Q: A phenylalanine stands out from a helix in the middle of this site, on the Immunity protein 30 domain-containing protein from Clostridium. The binder is a nanobody.

The target sequence is: MQNNVDKLFIRLAKLFRTIEESGLTNVKLIEEKDIIDEFYNKSVSMVLRGKIPEHIDLILSFELTRAIRDNFDDEVIQCLILVKKLIEPIRNLKYDNIIEFAKVWASTEVYHEINDEILQKYVQRDFERGD

The starting nanobody is: QVQLVESGGGLVQAGGSLRLSCAASGSIPSDNDMGWYRQAPGKQRELVAAISSSRYTYYADSVKGRFTISRDNAKNTVYLQMNSLKPGDTAVYYCNLLIFRGFRLSAYWGQGTQVTVSS

How should I read what follows?

A: Every structure and outcome here is predicted, and none is measured. Numbering runs sequentially along each chain, without an antibody scheme. That phenylalanine is the target's Phe62. Each round mutates the running best and is compared with it.

Q: What comes of glutamate in place of the binder's Tyr56?

A: Predicted affinity is lower. This CDR2 tyrosine rests against the target's Ile52, Glu54 and His55, whereas the mutant has no reliable placement. Losing the ring and bringing a negative charge near Glu54 may both hurt.

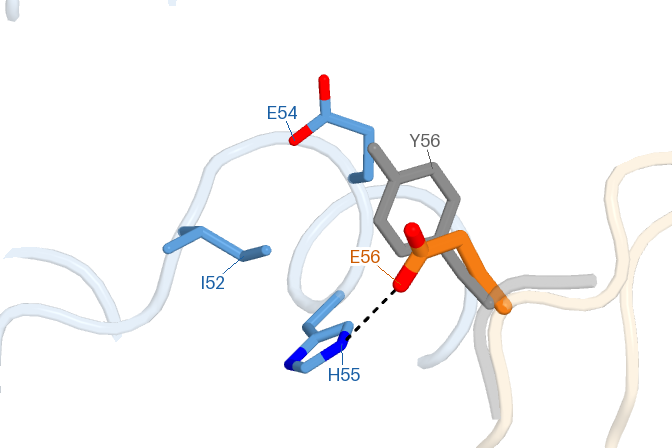
Glutamate in place of Tyr56 beside Ile52, Glu54 and His55, with the old side chain gray, the new one orange and target residues blue. In every panel, a dashed line is a polar contact in that particular model; the text goes by what most predictions agree on, which may be fewer bonds.

Q: And threonine in place of Ile28, with aspartate in place of Phe103?

A: The pair scores below the running best, with an uncertain binding position. Ile28 in CDR1 has no lasting target contact, but Phe103 in CDR3 nestles among the target's Ile81, Leu82, Lys85, Phe101 and Trp105. A charge in that largely hydrophobic pocket is the likelier culprit, though neither mutation appears alone.

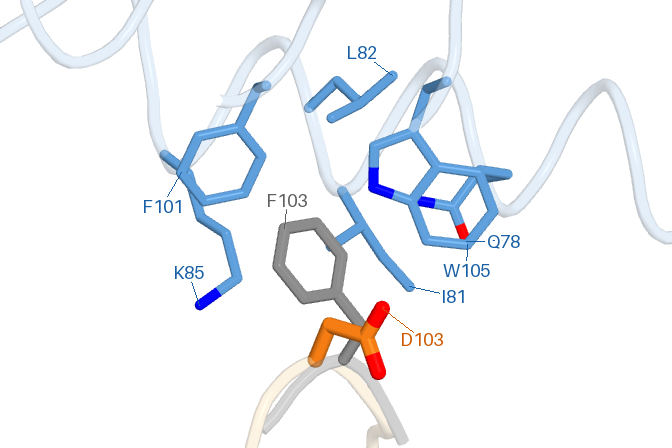
Aspartate in place of Phe103, with the target's Ile81, Leu82, Phe101 and Trp105.

Q: How does valine in place of Ala107 fare?

A: The modelled interface improves, and this becomes the running best. The CDR3 alanine only grazes the target's Thr65, while valine packs against it, probably filling spare room. The binder's Tyr37 gains a hydrogen bond to Thr65, although its Trp109 loses contact there.

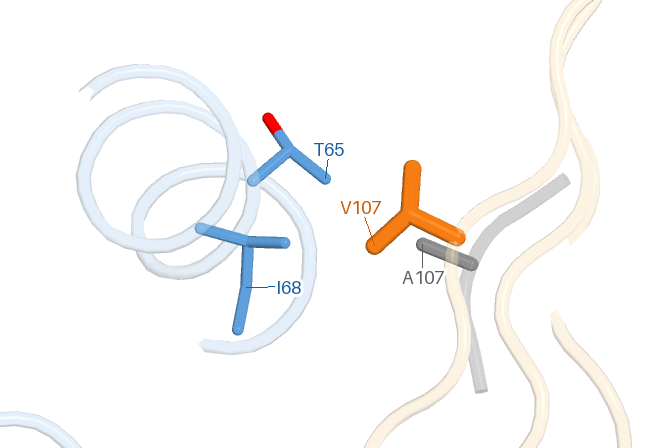
Valine in place of Ala107, near the target's Thr65 and Ile68.

Q: What about glycine in place of Ser52, plus glutamine in place of Phe100?

A: Predicted affinity is far lower, and no dependable complex emerges. Ser52 in CDR2 just brushes the target's Leu58, while Phe100 in CDR3 covers its Leu64, Ile81 and Lys84. A polar amide probably replaces that ring poorly, but glycine could also loosen CDR2.

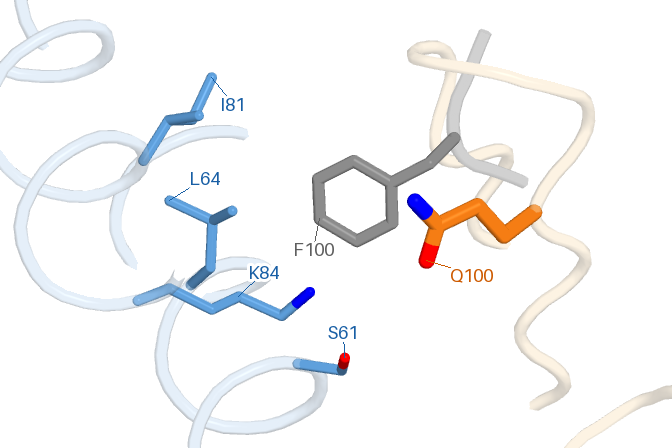
Glutamine in place of Phe100, with the target's Ser61, Leu64, Ile81 and Lys84.

Q: Arginine in place of Phe103?

A: It is predicted to bind much more weakly. The ring's packing around the target's Ile81, Leu82 and Trp105 gives way to an unsettled pose. The pocket seems to resist burying a charge, and the target's Lys85 may repel this one.

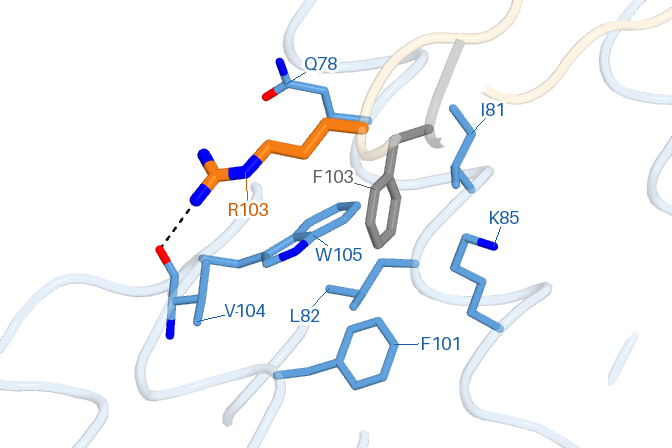
Arginine in place of Phe103, among the target's Ile81, Leu82, Lys85 and Trp105.

Q: What does lysine in place of Ile51 do?

A: The modelled interface deteriorates sharply, leaving no trustworthy pose. Ile51 in CDR2 hardly meets the target's Leu58, so contacts explain little. This position usually faces the nanobody's core, where a charge could unsettle the loop.

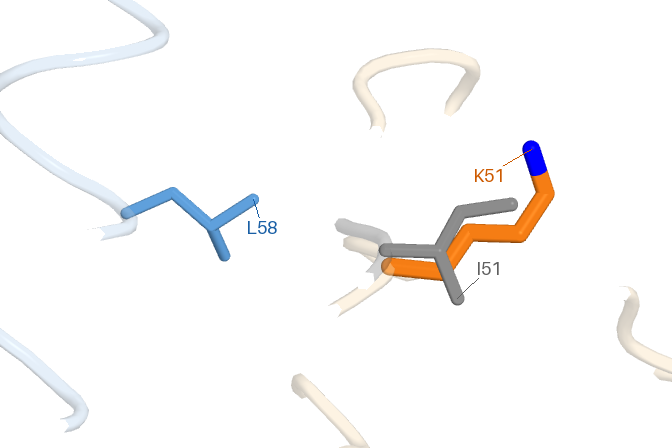
Lysine in place of Ile51, with the target's Leu58.

Q: And leucine in place of Met34?

A: Predicted affinity is essentially unchanged, so methionine stays. Both side chains are hydrophobic and similar in size, and with either one this CDR1 position only skims the target's Phe62.

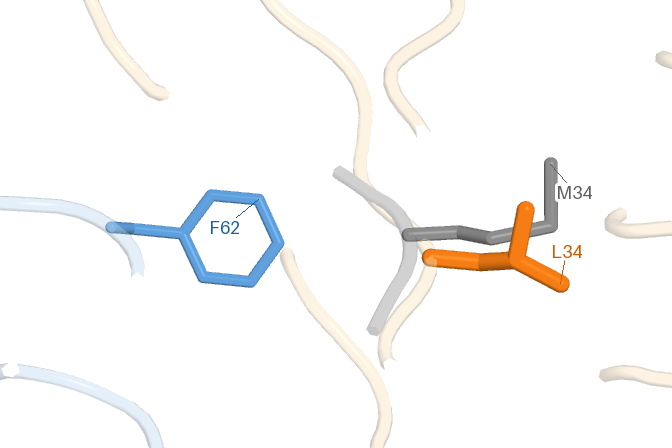
Leucine in place of Met34, with the target's Phe62.

Q: What of threonine in place of Asp31, together with leucine in place of Tyr58?

A: This scores above the running best, and both mutations are kept. Position 31 in CDR1 makes no consistent contact either way. In CDR2, the tyrosine packs on the target's Ile59, whereas leucine meets both Ile59 and the target's own Leu58. A snugger hydrophobic fit is plausible, though the credit cannot be divided. The gain comes despite the binder's Tyr37 losing a hydrogen bond to Phe62's backbone, and its Asn96 easing off that residue.

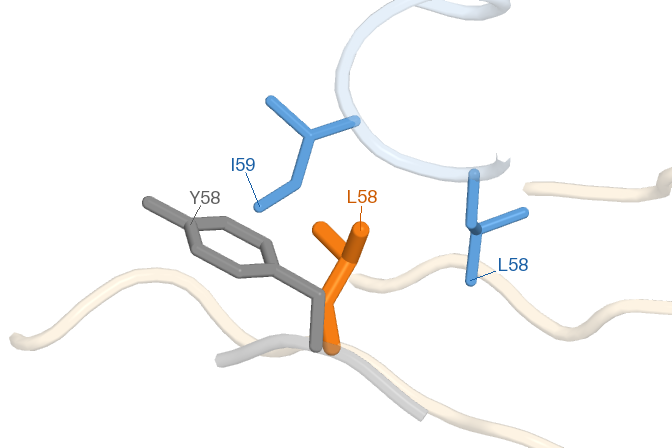
Leucine in place of Tyr58, beside the target's Leu58 and Ile59.

Q: How about glutamine in place of Leu105?

A: Predicted affinity is much lower. The CDR3 leucine lies against the target's Leu64 and Ile68, and with glutamine the nanobody finds no clear position. Those hydrocarbon side chains offer an amide no hydrogen bonds, which may explain the drop.

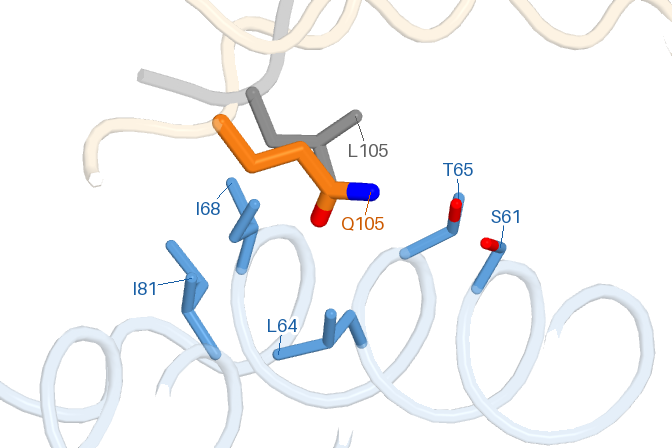
Glutamine in place of Leu105, near the target's Leu64 and Ile68.

Q: Isoleucine in place of Gly35, alongside tyrosine in place of Ser52?

A: The pair scores far below the running best and cannot be placed reliably. Gly35 in CDR1 lightly touches the target's Phe62, as Ser52 does its Leu58. Added bulk may crowd the interface, but either mutation could be responsible.

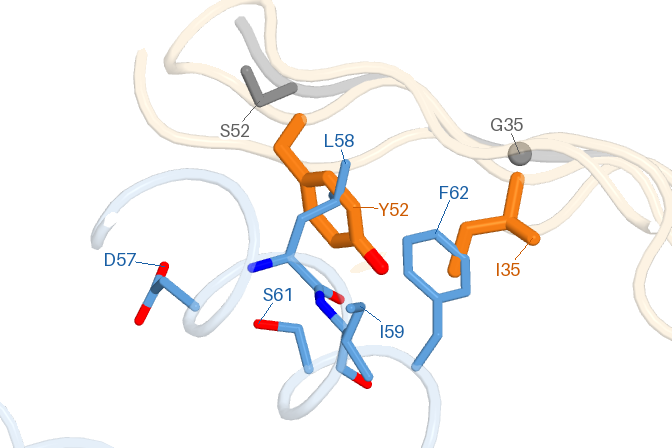
Tyrosine in place of Ser52 and isoleucine in place of Gly35, laid onto the earlier design's pose near the target's Leu58 and Phe62.

Q: What happens with glutamate in place of Asp33?

A: It scores about level, and aspartate is retained. Both acids pack from CDR1 against the target's Leu58 and Phe62 and hydrogen-bond to its Ser61. Glutamate also comes near the target's like-charged Asp57, at no evident net cost.

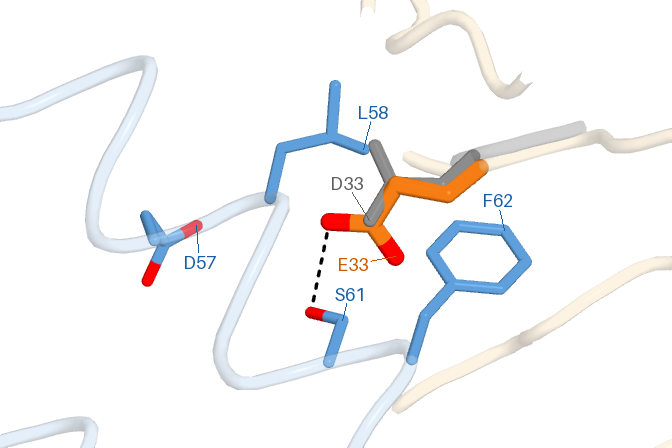
Glutamate in place of Asp33, with the target's Asp57, Leu58, Ser61 and Phe62.

Q: And aspartate in place of Leu105?

A: The modelled interface deteriorates greatly. Leucine's contacts with the target's Leu64 and Ile68 again give way to an uncertain pose. Together with glutamine, this suggests that the patch needs a nonpolar partner.

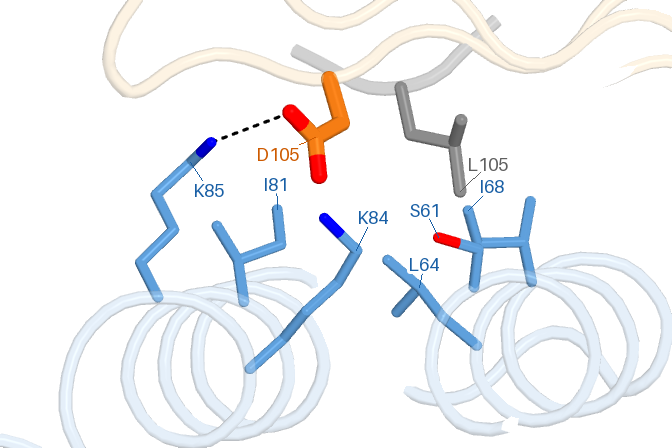
Aspartate in place of Leu105, with the target's Leu64, Ile68 and Ile81.

Q: What about aspartate in place of Ile51, with tyrosine in place of Gly102?

A: That design is predicted to bind far more weakly, with no convincing arrangement. Ile51 and Gly102 only graze the target's Leu58 and Lys85, respectively. Another charge at 51 may disturb the core, or CDR3 may need glycine's flexibility to turn; this round cannot tell them apart.

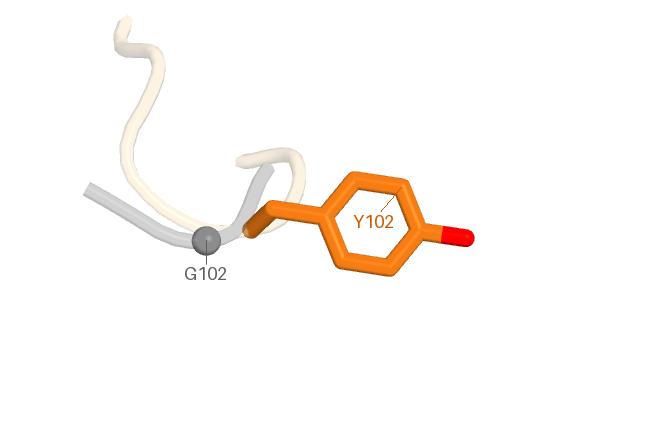
Tyrosine in place of Gly102, with no target residue close enough to draw.

Q: Tyrosine in place of Asn96, combined with leucine in place of Phe103?

A: Predicted affinity holds about steady, so the running best stands. Asn96 in CDR3 brushes the target's Phe62 and Thr65, but tyrosine makes no lasting contact. Leucine stays in the pocket, gaining the target's Gln78 and losing Lys85. Meanwhile, the binder's Asp33, Ala50 and Leu98 all stop packing on Phe62.

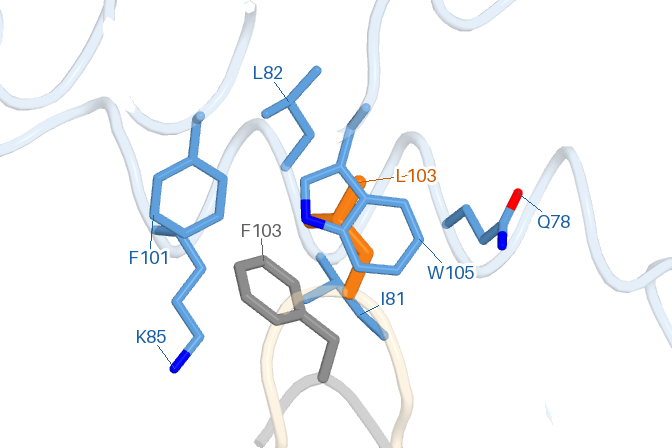
Leucine in place of Phe103, with the target's Gln78, Ile81, Leu82, Lys85 and Trp105.

Q: And leucine in place of Phe103 by itself?

A: Predicted affinity is far higher, making this the running best. Leucine keeps the target's Ile81, Leu82 and Trp105, gives up Lys85 and Phe101, and adds Gln78. The binder's Phe100 also now reaches the target's Ser61. A smaller, still hydrophobic side chain may let CDR3 sit better. The comparison implies that tyrosine at 96 cancels this benefit, perhaps by disrupting the packing around Phe62.

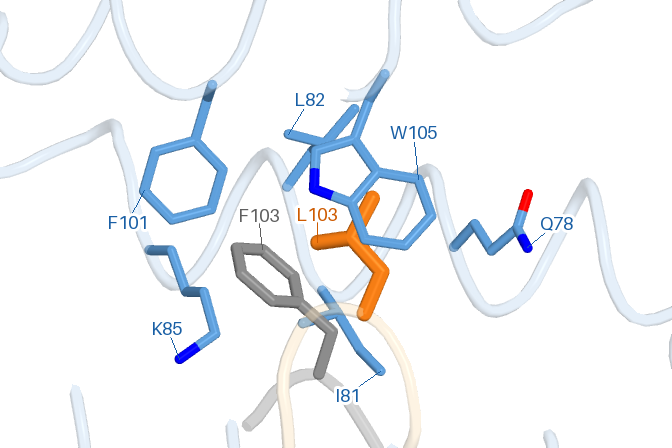
Leucine in place of Phe103, among the target's Gln78, Ile81, Leu82 and Trp105.

Q: What does lysine in place of Ser54 bring?

A: The modelled interface is much the same, and serine remains. Neither residue makes steady contact with the target from this CDR2 position, so the charge probably just faces solvent.

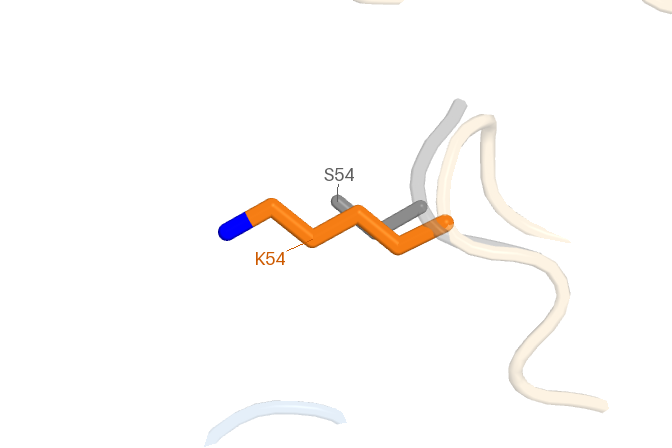
Lysine in place of Ser54, with no target residue near enough to show.

Q: Which design is best overall?

A: It carries threonine in place of Asp31, leucine in place of Tyr58, leucine in place of Phe103 and valine in place of Ala107. It scores far above the start, with a confidently predicted interface.

Its sequence is: QVQLVESGGGLVQAGGSLRLSCAASGSIPSTNDMGWYRQAPGKQRELVAAISSSRYTLYADSVKGRFTISRDNAKNTVYLQMNSLKPGDTAVYYCNLLIFRGLRLSVYWGQGTQVTVSS

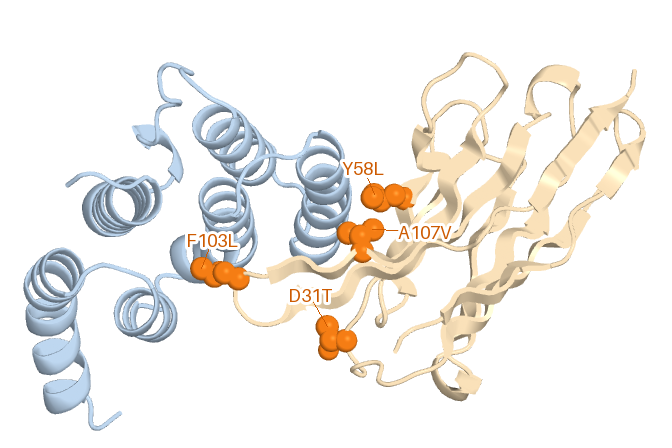
The final complex, with the target pale blue, the binder pale orange and side chains that differ from the start as orange spheres.

Q: So what does this target want from a binder?

A: The predictions favor hydrophobic cover fitted closely to its helices. The target's Phe62 is surrounded by the binder's Asp33, Tyr37, Leu47, Ala50 and Leu98, with Asp33 and Tyr37 hydrogen-bonding to the target's Ser61 and Thr65.

In CDR3, they favor leucine at 103 for the pocket formed by Ile81, Leu82 and Trp105, leucine at 105 against Leu64, and valine at 107 against Thr65. They also support keeping Tyr56 beside the target's Glu54. Phenylalanine at 100 and leucine at 58 suit their nonpolar patches, though that evidence comes from paired mutations.

They disfavor charge at binder positions 51 and 103, glutamate at 56, polar side chains at 105 and tyrosine at 96. Adding bulk at 35 and 52 together also fares poorly, while positions 33, 34 and 54 tolerate the changes tried without gaining from them.